Researcher: The target is a calcium/calmodulin-dependent protein kinase II association-domain protein from Alphaproteobacteria.

Target sequence: MPTEKIAALLDDWGAALASGDPARIADLYAPDAVLLPTASYQIRLEPGQIRRYFRDIMQRNPSARFMEVHSRVFETVGINSGIYTFTMHRDDGTPFDLVCRFTFVYLLFDEVWKIIEHHSSIMPDQV

Starting nanobody: EVQVVESGGGLVQPGGSLRLSCAASGFSLTGQVDEVAWYRQAPGNQHERVAIIINLGKTYYPDSVKGRFTISRDNAKNTGYLQMNSLKSEDTAVYYCARLVFDLWSLKDYNYWGQGTQVTVSS

In silico complex, binder last:
């Protein structure tokens, strides 16, 4: 399994985030996935919790750029780790950026990679 | 308690320059995005944003001032600046510094305004 395929999963995730459709991005996660989200203290453990998290942040019209990606594959487990920058928007439409670190862990289910773990956190020295 | 104080306004001839400063105190916020913007208001008009510098340093200007005004910030001094060049009579206004804070945890905006500083461009 080439690492390029695991890296390409980030494009699907980025497109889903930018779509404004919480169901589309939540569908990339396995039913028992764990999300440790950037903008909440609460770990999300169920599909409805994950969908509601993305519904809330999508009101800020987010998009993501992947700045650094490290992809690894261990049989049926894929891992993307790196840095992404979110562009989000204030109430008046003004953009701002958040630089974050991420880890996505994927498991292969019948030729489809699903996210089983996603951790996202703000860079420690962001100004 | 956040305080925002503008300085540097005054009377200047057309074609002249002024540099406004926006000093803030009480800012040491983790988990928040703090951006500097400058607005202006002439009598009878609505506020117009004339510059914003977002985090990571991107800047935005309306066409009315693009190429003439430059916003910058010094994070160590917690101070923003607006350099205004090639000033025109239509730039006459009270200029306000705003600190636009987005709180990541609540996903809400909080805005802190200075008192305003008068800029008058007159021959």
């Amino acid at each position: 399994m080439p690492t390029e395929k695991i890296a390409a999963l980030l494009d699907d995730w980025g497109a889903a985030l930018a779509s404004g459709d919480p169901a589309r991005i939540a569908d990339l996660y396995a039913p028992d996935a764990v999300l440790l989200p950037t903008a909440s203290y609460q770990i999300r453990l169920e599909p409805g919790q994950i969908r509601r998290y993305f519904r809330d942040i999508m009101q800020r019209n987010p998009s993501a750029r992947f700045m650094e990606v490290h992809s690894r594959v261990f049989e049926t487990v894929g891992i993307n780790s790196g840095i992404y920058t979110f562009t989000m928007h204030r109430d008046d439409g003004t953009p701002f950026d958040l630089v974050c670190r991420f880890t996505f862990v994927y498991l292969l289910f019948d030729e489809v990679w699903k996210i089983i773990e996603h951790h996202s956190s703000i860079m420690p020295d962001q100004v | 308690e956040v305080q925002v104080v503008e300085s540097g306004g005054g009377l200047v001839q057309p074609g002249g320059s002024l540099r406004l400063s926006c000093a803030a105190s009480g800012f040491s916020l983790t988990g928040q995005v703090d951006e500097v913007a400058w607005y202006r208001q002439a009598p009878g008009n609505q506020h117009e944003r004339v510059a914003i510098i977002i985090n990571l340093g991107k800047t935005y200007y309306p066409d009315s001032v693009k190429g003439r005004f430059t916003i910058s910030r010094d994070n160590a001094k917690n101070t923003g600046y607006l350099q205004m060049n090639s000033l025109k009579s239509e730039d006459t206004a009270v200029y306000y510094c705003a600190r636009l804070v987005f709180d990541l945890w609540s996903l809400k905006d909080y805005n802190y305004w200075g008192q305003g500083t008068q800029v008058t461009v007159s021959s």

Modeller: All structures and binding changes discussed here are computed predictions, not laboratory measurements.

Researcher: With each chain numbered sequentially, the first candidate changes the nanobody's Y to L at position 60, in CDR2. What happens?

Modeller: It is predicted to be tolerated, with no advantage, so the parent sequence keeps Y60. Neither side chain touches the target consistently. Elsewhere, target R90 loses its hydrogen bond to the binder's V33 backbone and its packing with binder E35, at no evident cost.

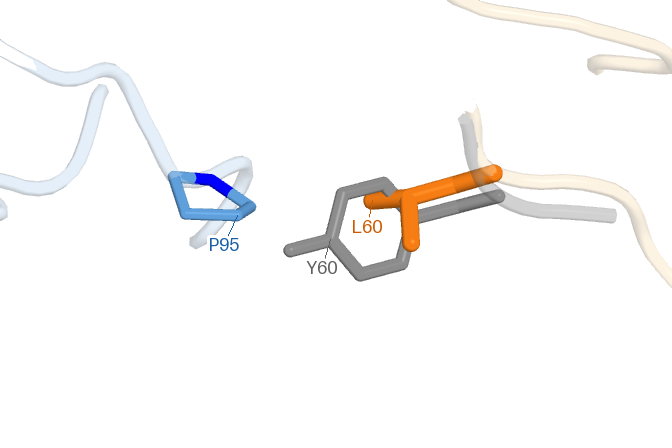
Y to L at position 60, with the old side chain gray, the new one orange and target P95 blue. Throughout, dashed lines are the polar contacts of just the one model drawn; the description keeps to bonds found in a majority of the models.

Researcher: What about I to R at position 54, also in CDR2?

Modeller: The modelled interface improves, and R54 enters the parent sequence. Isoleucine grazes target P95, whereas arginine grazes target T94, and the same V33 and E35 contacts with R90 disappear. These contacts do not explain the gain.

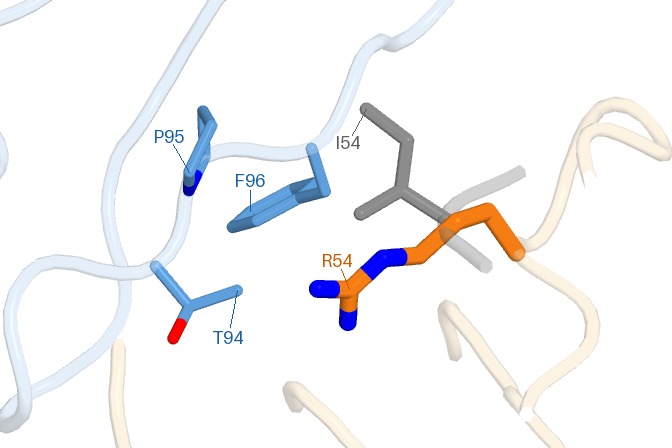
I to R at position 54, with target T94, P95 and F96.

Researcher: And F to Y at position 102, in CDR3?

Modeller: That is predicted to be severely damaging, so F102 stays. Its ring rests against target R60 and F96, while the tyrosine candidate cannot be placed reliably. The added hydroxyl may be hard to accommodate there.

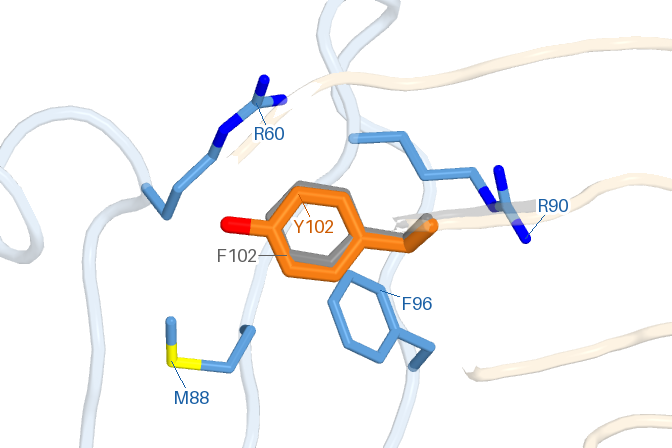
F to Y at position 102, with target R60, M88, R90 and F96.

Researcher: Suppose CDR3 takes L to G at position 100 and D to E at position 109.

Modeller: The pair comes out far behind in the prediction and is dropped. In the parent sequence, the L100 backbone hydrogen-bonds to target R90, and D109 forms salt bridges with target R60 and R90. The candidate has no dependable binding geometry. Glycine could loosen the loop, or the longer glutamate could misplace the charge, but their effects cannot be separated.

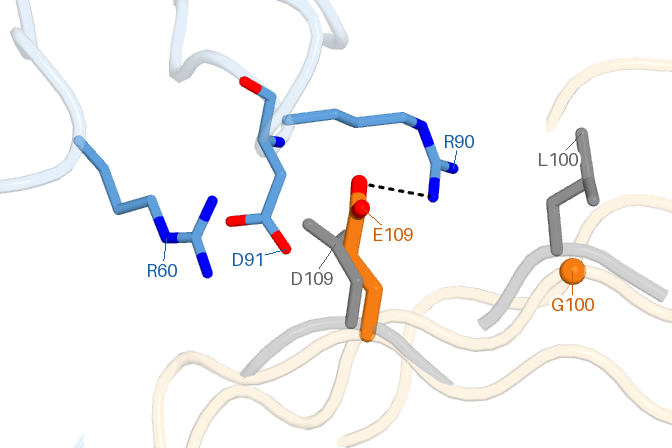
L to G at position 100 and D to E at position 109, with target R60, R90 and D91.

Researcher: In CDR1, how do G to N at position 31 and Q to K at position 32 fare together?

Modeller: They are expected to enhance affinity, and both are carried forward. Position 31 still only brushes target I122, and position 32 has no stable contact before or after. Binder D109 gains packing against target D91, so the effect may be indirect, and neither substitution can be credited alone.

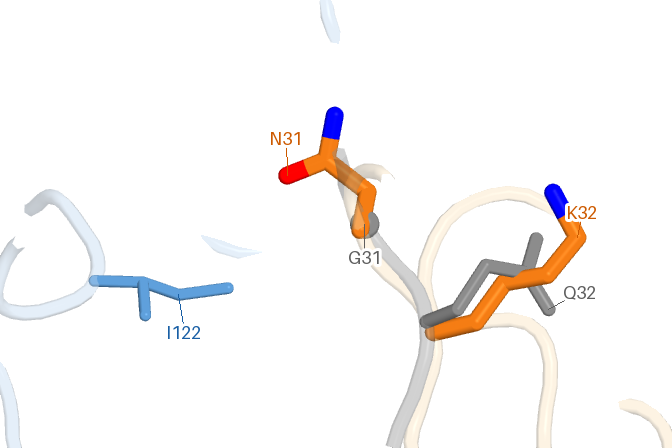
G to N at position 31 and Q to K at position 32, with target I122.

Researcher: What does E to R at position 35, in CDR1, do?

Modeller: The modelled interface deteriorates sharply, and the parent sequence is unchanged. E35 forms a salt bridge with target R90. Arginine lies against that same residue, putting positive charge beside positive charge, which probably explains the penalty.

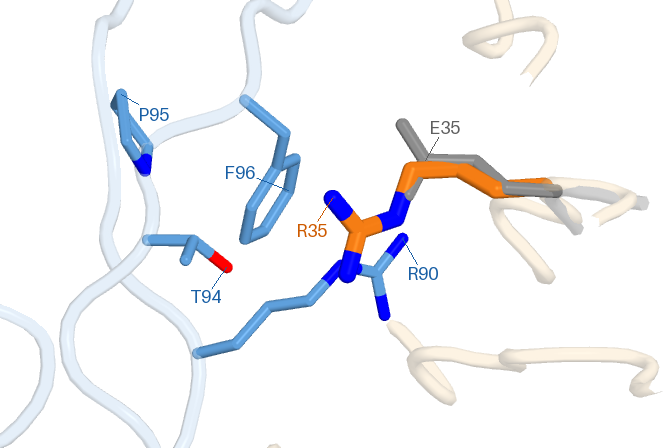
E to R at position 35, with target R90 and F96.

Researcher: How about N to L at position 31 with R to M at position 54, spanning CDR1 and CDR2?

Modeller: This is expected to reduce affinity greatly, so N31 and R54 remain. L31 skims target I122 and V127, and M54 settles against target P95 where arginine only grazes T94. Meanwhile, binder L104 loses its packing with target I122. That hydrophobic loss may matter, though either substitution could be responsible.

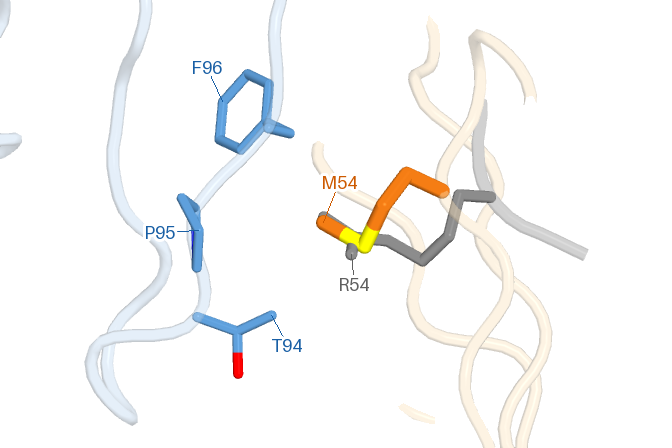
R to M at position 54, with target T94, P95 and F96.

Researcher: And L to I at position 107, in CDR3?

Modeller: It comes out behind in the prediction, and leucine is retained. Both residues contact target D56 and I57 and hydrogen-bond through their backbone to target R60. Isoleucine adds packing against R60, and binder L104 picks up target A39, so the contacts offer no clear cause. Branching nearer the backbone may suit this loop less well.

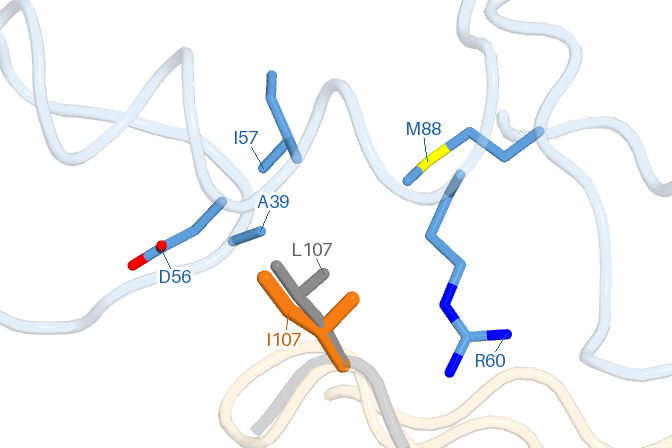
L to I at position 107, with target D56, I57 and R60.

Researcher: Take L to A at position 56, in CDR2, with L to D at position 100, in CDR3.

Modeller: The combination is predicted to be very damaging and is discarded. Alanine gives up leucine's contact with target D97, while D100 preserves the backbone hydrogen bond to target R90 without gaining a salt bridge. Lost packing or a poorly compensated charge could each contribute.

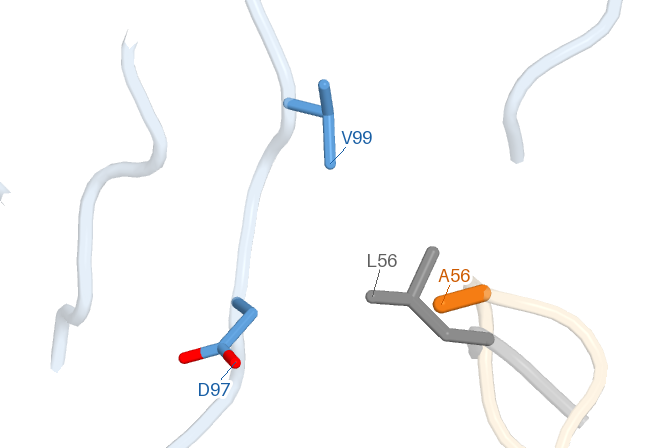
L to A at position 56, with target D97 and V99.

Researcher: What follows from D to N at position 109, in CDR3?

Modeller: Predicted affinity falls steeply, so D109 stays. Asparagine still sits against target R90 and D91, hydrogen-bonds to D91 and removes the like-charge pairing with it. However, the salt bridges to target R60 and R90 vanish. Since the side chains are similar in size, the negative charge appears to be what matters.

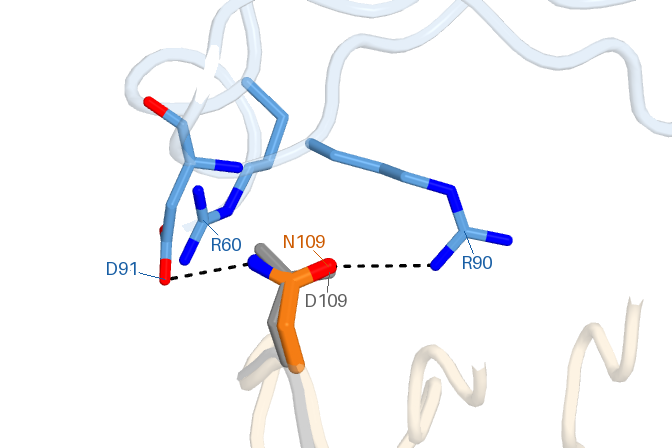
D to N at position 109, with target R60, R90 and D91.

Researcher: What about L to Y at position 56, in CDR2?

Modeller: It comes out about level in the prediction, and the parent sequence keeps leucine. Tyrosine extends the contact from target D97 to L98, V99 and Q126, and hydrogen-bonds to the V99 backbone. A broader footprint does not necessarily make a better modelled interface.

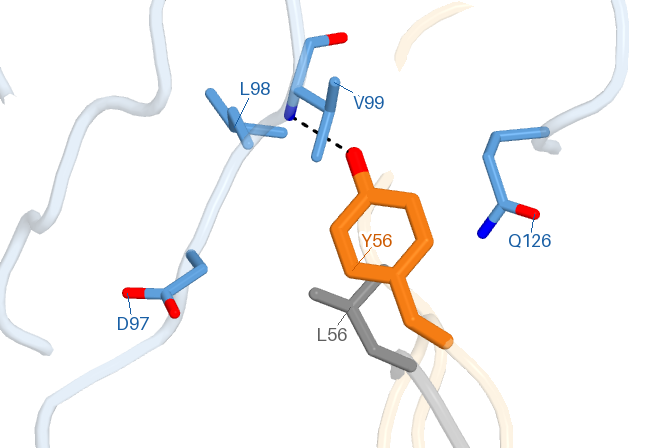
L to Y at position 56, with target D97, L98, V99 and Q126.

Researcher: And N to I at position 31, in CDR1, plus N to V at position 55, in CDR2?

Modeller: The modelled interface deteriorates, and neither is kept. I31 loses the faint touch on target I122, and valine's side chain cannot replace the hydrogen bond from N55 to the target's D97 backbone. Binder L56 also leaves D97, binder L104 trades target L98 for T38 and A39, and binder F102 gains target R90. The missing hydrogen bond is a plausible cause, but it is not isolated.

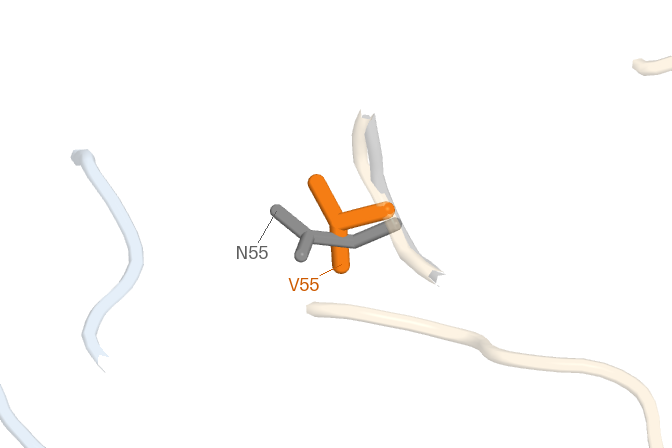
N to V at position 55, with the old binder overlaid on the new pose.

Researcher: How does L to W at position 104, in CDR3, compare?

Modeller: It falls far behind in the prediction, leaving L104 in place. Leucine nestles against target L98 and I122. Tryptophan keeps those partners and reaches T38 and A39, but its bulk may fit this largely hydrophobic patch poorly.

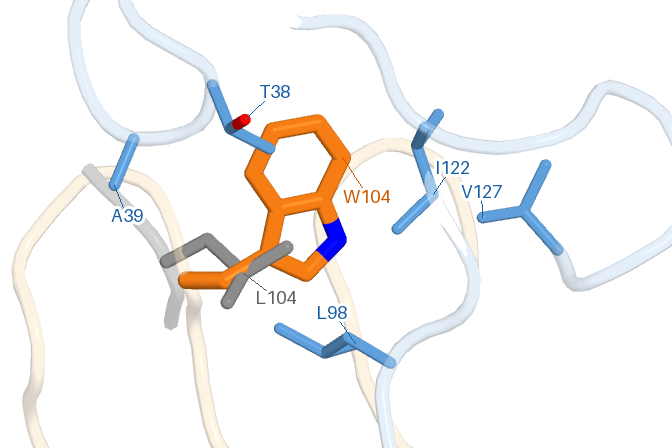
L to W at position 104, with target T38, A39, L98 and I122.

Researcher: What if N to V at position 55 accompanies L to P at position 104?

Modeller: That is expected to reduce affinity substantially, and the parent sequence stands. No trustworthy arrangement of the complex emerges. Valine removes the amide that bonds to target D97, while proline replaces the leucine facing target L98 and I122 and may distort CDR3. How much each contributes is uncertain.

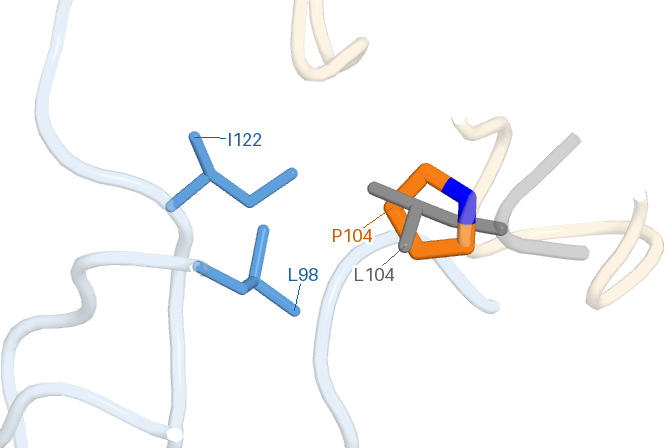
L to P at position 104, with target L98 and I122.

Researcher: And V to E at position 33, in CDR1?

Modeller: It is predicted to be highly damaging, so valine remains. V33 leans on target F96, whereas glutamate contacts target L98 instead. Placing a charge among these nonpolar side chains is probably costly.

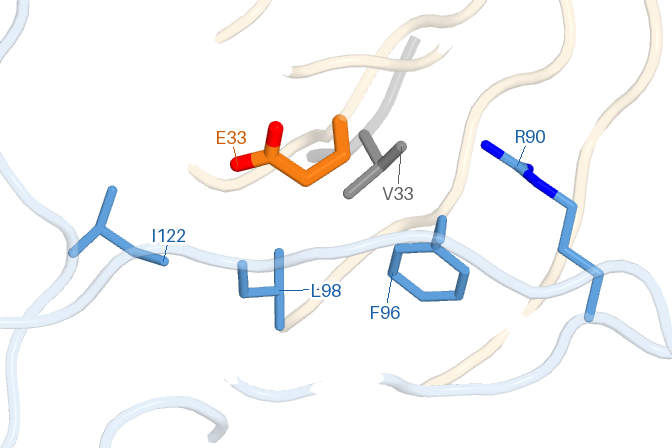
V to E at position 33, with target R90, F96, L98 and I122.

Researcher: What happens with E to M at position 35, in CDR1?

Modeller: It is predicted to be advantageous, and M35 joins the parent sequence. Methionine exchanges the salt bridge with target R90 for packing against R90 and F96, where a flexible nonpolar chain may fit better. Binder R54 now lies against target P95 and forms a salt bridge with target D97, which may also help. Binder L100 swaps its backbone hydrogen bond to R90 for packing.

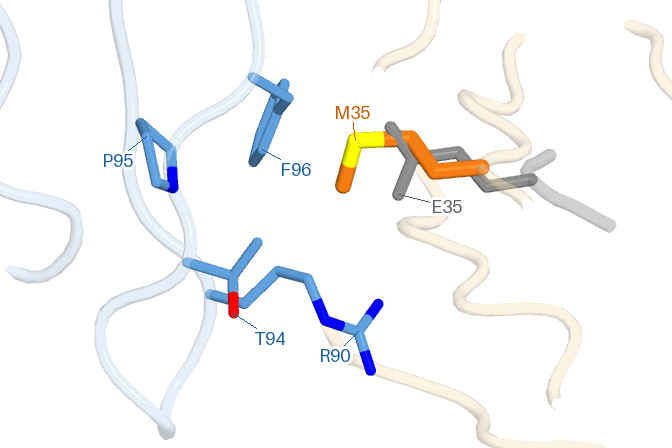
E to M at position 35, with target R90, P95 and F96.

Researcher: Within CDR3, consider L to E at position 100 and W to F at position 105.

Modeller: The modelled interface deteriorates markedly, and both are rejected. E100 keeps the packing with target R90 and adds a salt bridge, but approaches the negatively charged target D92. F105 holds target A39 and S40 but loses tryptophan's contact with Y41. Repulsion, the smaller ring or both may be responsible.

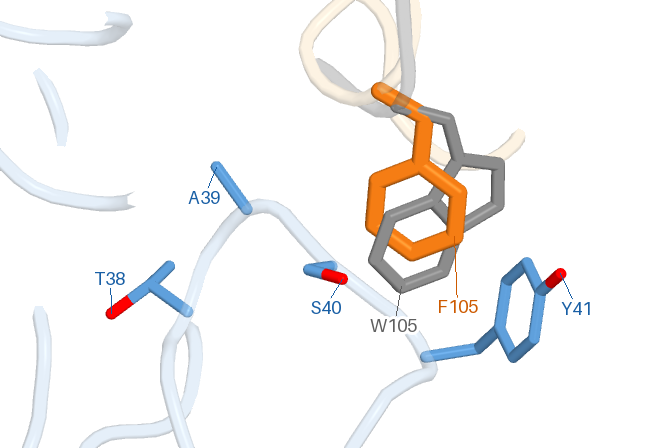
W to F at position 105, with target A39, S40 and Y41.

Researcher: And M to S at position 35, in CDR1?

Modeller: This candidate comes out far behind in the prediction, so methionine stays. Serine seems too short to reach target R90 and F96, and a new contact between binder L56 and target V99 does not compensate. Simply removing the original glutamate therefore seems unlikely to explain methionine's benefit.

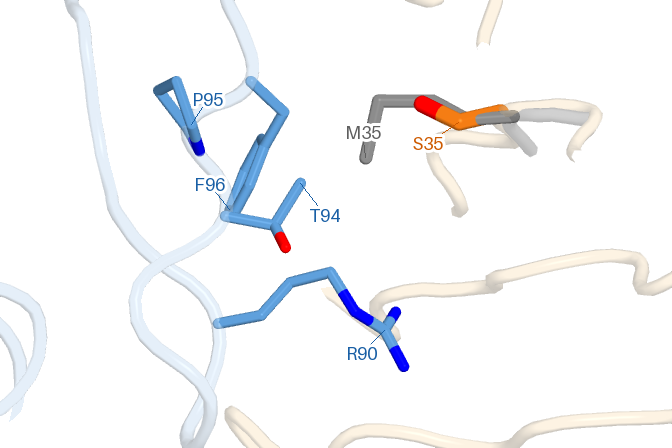
M to S at position 35, with target R90 and F96.

Researcher: Which design is best overall?

Modeller: It carries G to N at position 31, Q to K at position 32, E to M at position 35 and I to R at position 54. It is far ahead of the start in the prediction, with a confidently modelled interface.

Its sequence is: EVQVVESGGGLVQPGGSLRLSCAASGFSLTNKVDMVAWYRQAPGNQHERVAIIRNLGKTYYPDSVKGRFTISRDNAKNTGYLQMNSLKSEDTAVYYCARLVFDLWSLKDYNYWGQGTQVTVSS

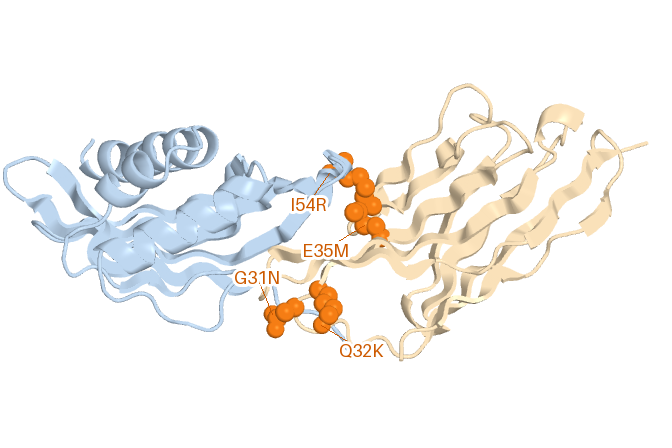
The final complex, with the target pale blue, the binder pale orange and the substituted side chains as orange spheres.

Researcher: What does this target want from a binder?

Modeller: The predictions favor aspartate at binder position 109 to pair with target R60 and R90, and nonpolar V33, M35 and F102 around target F96. In CDR3 they prefer leucine at 104 against target A39, L98 and I122, and at 107 against the helical target residues D56 and I57. In CDR2 they favor R54, able to pair with target D97, while position 56 accepts leucine or tyrosine. Binder W105 against target Y41, N55 bonding to the target's D97 backbone and L100 against target R90 also look worth keeping, as do N31 and K32, although that evidence comes from paired substitutions.

On the binder, the predictions disfavor neutralizing 109, an acid at 33, arginine or serine at 35, a hydroxyl on the ring at 102, tryptophan at 104 and isoleucine at 107, even where the replacement touches more of the target.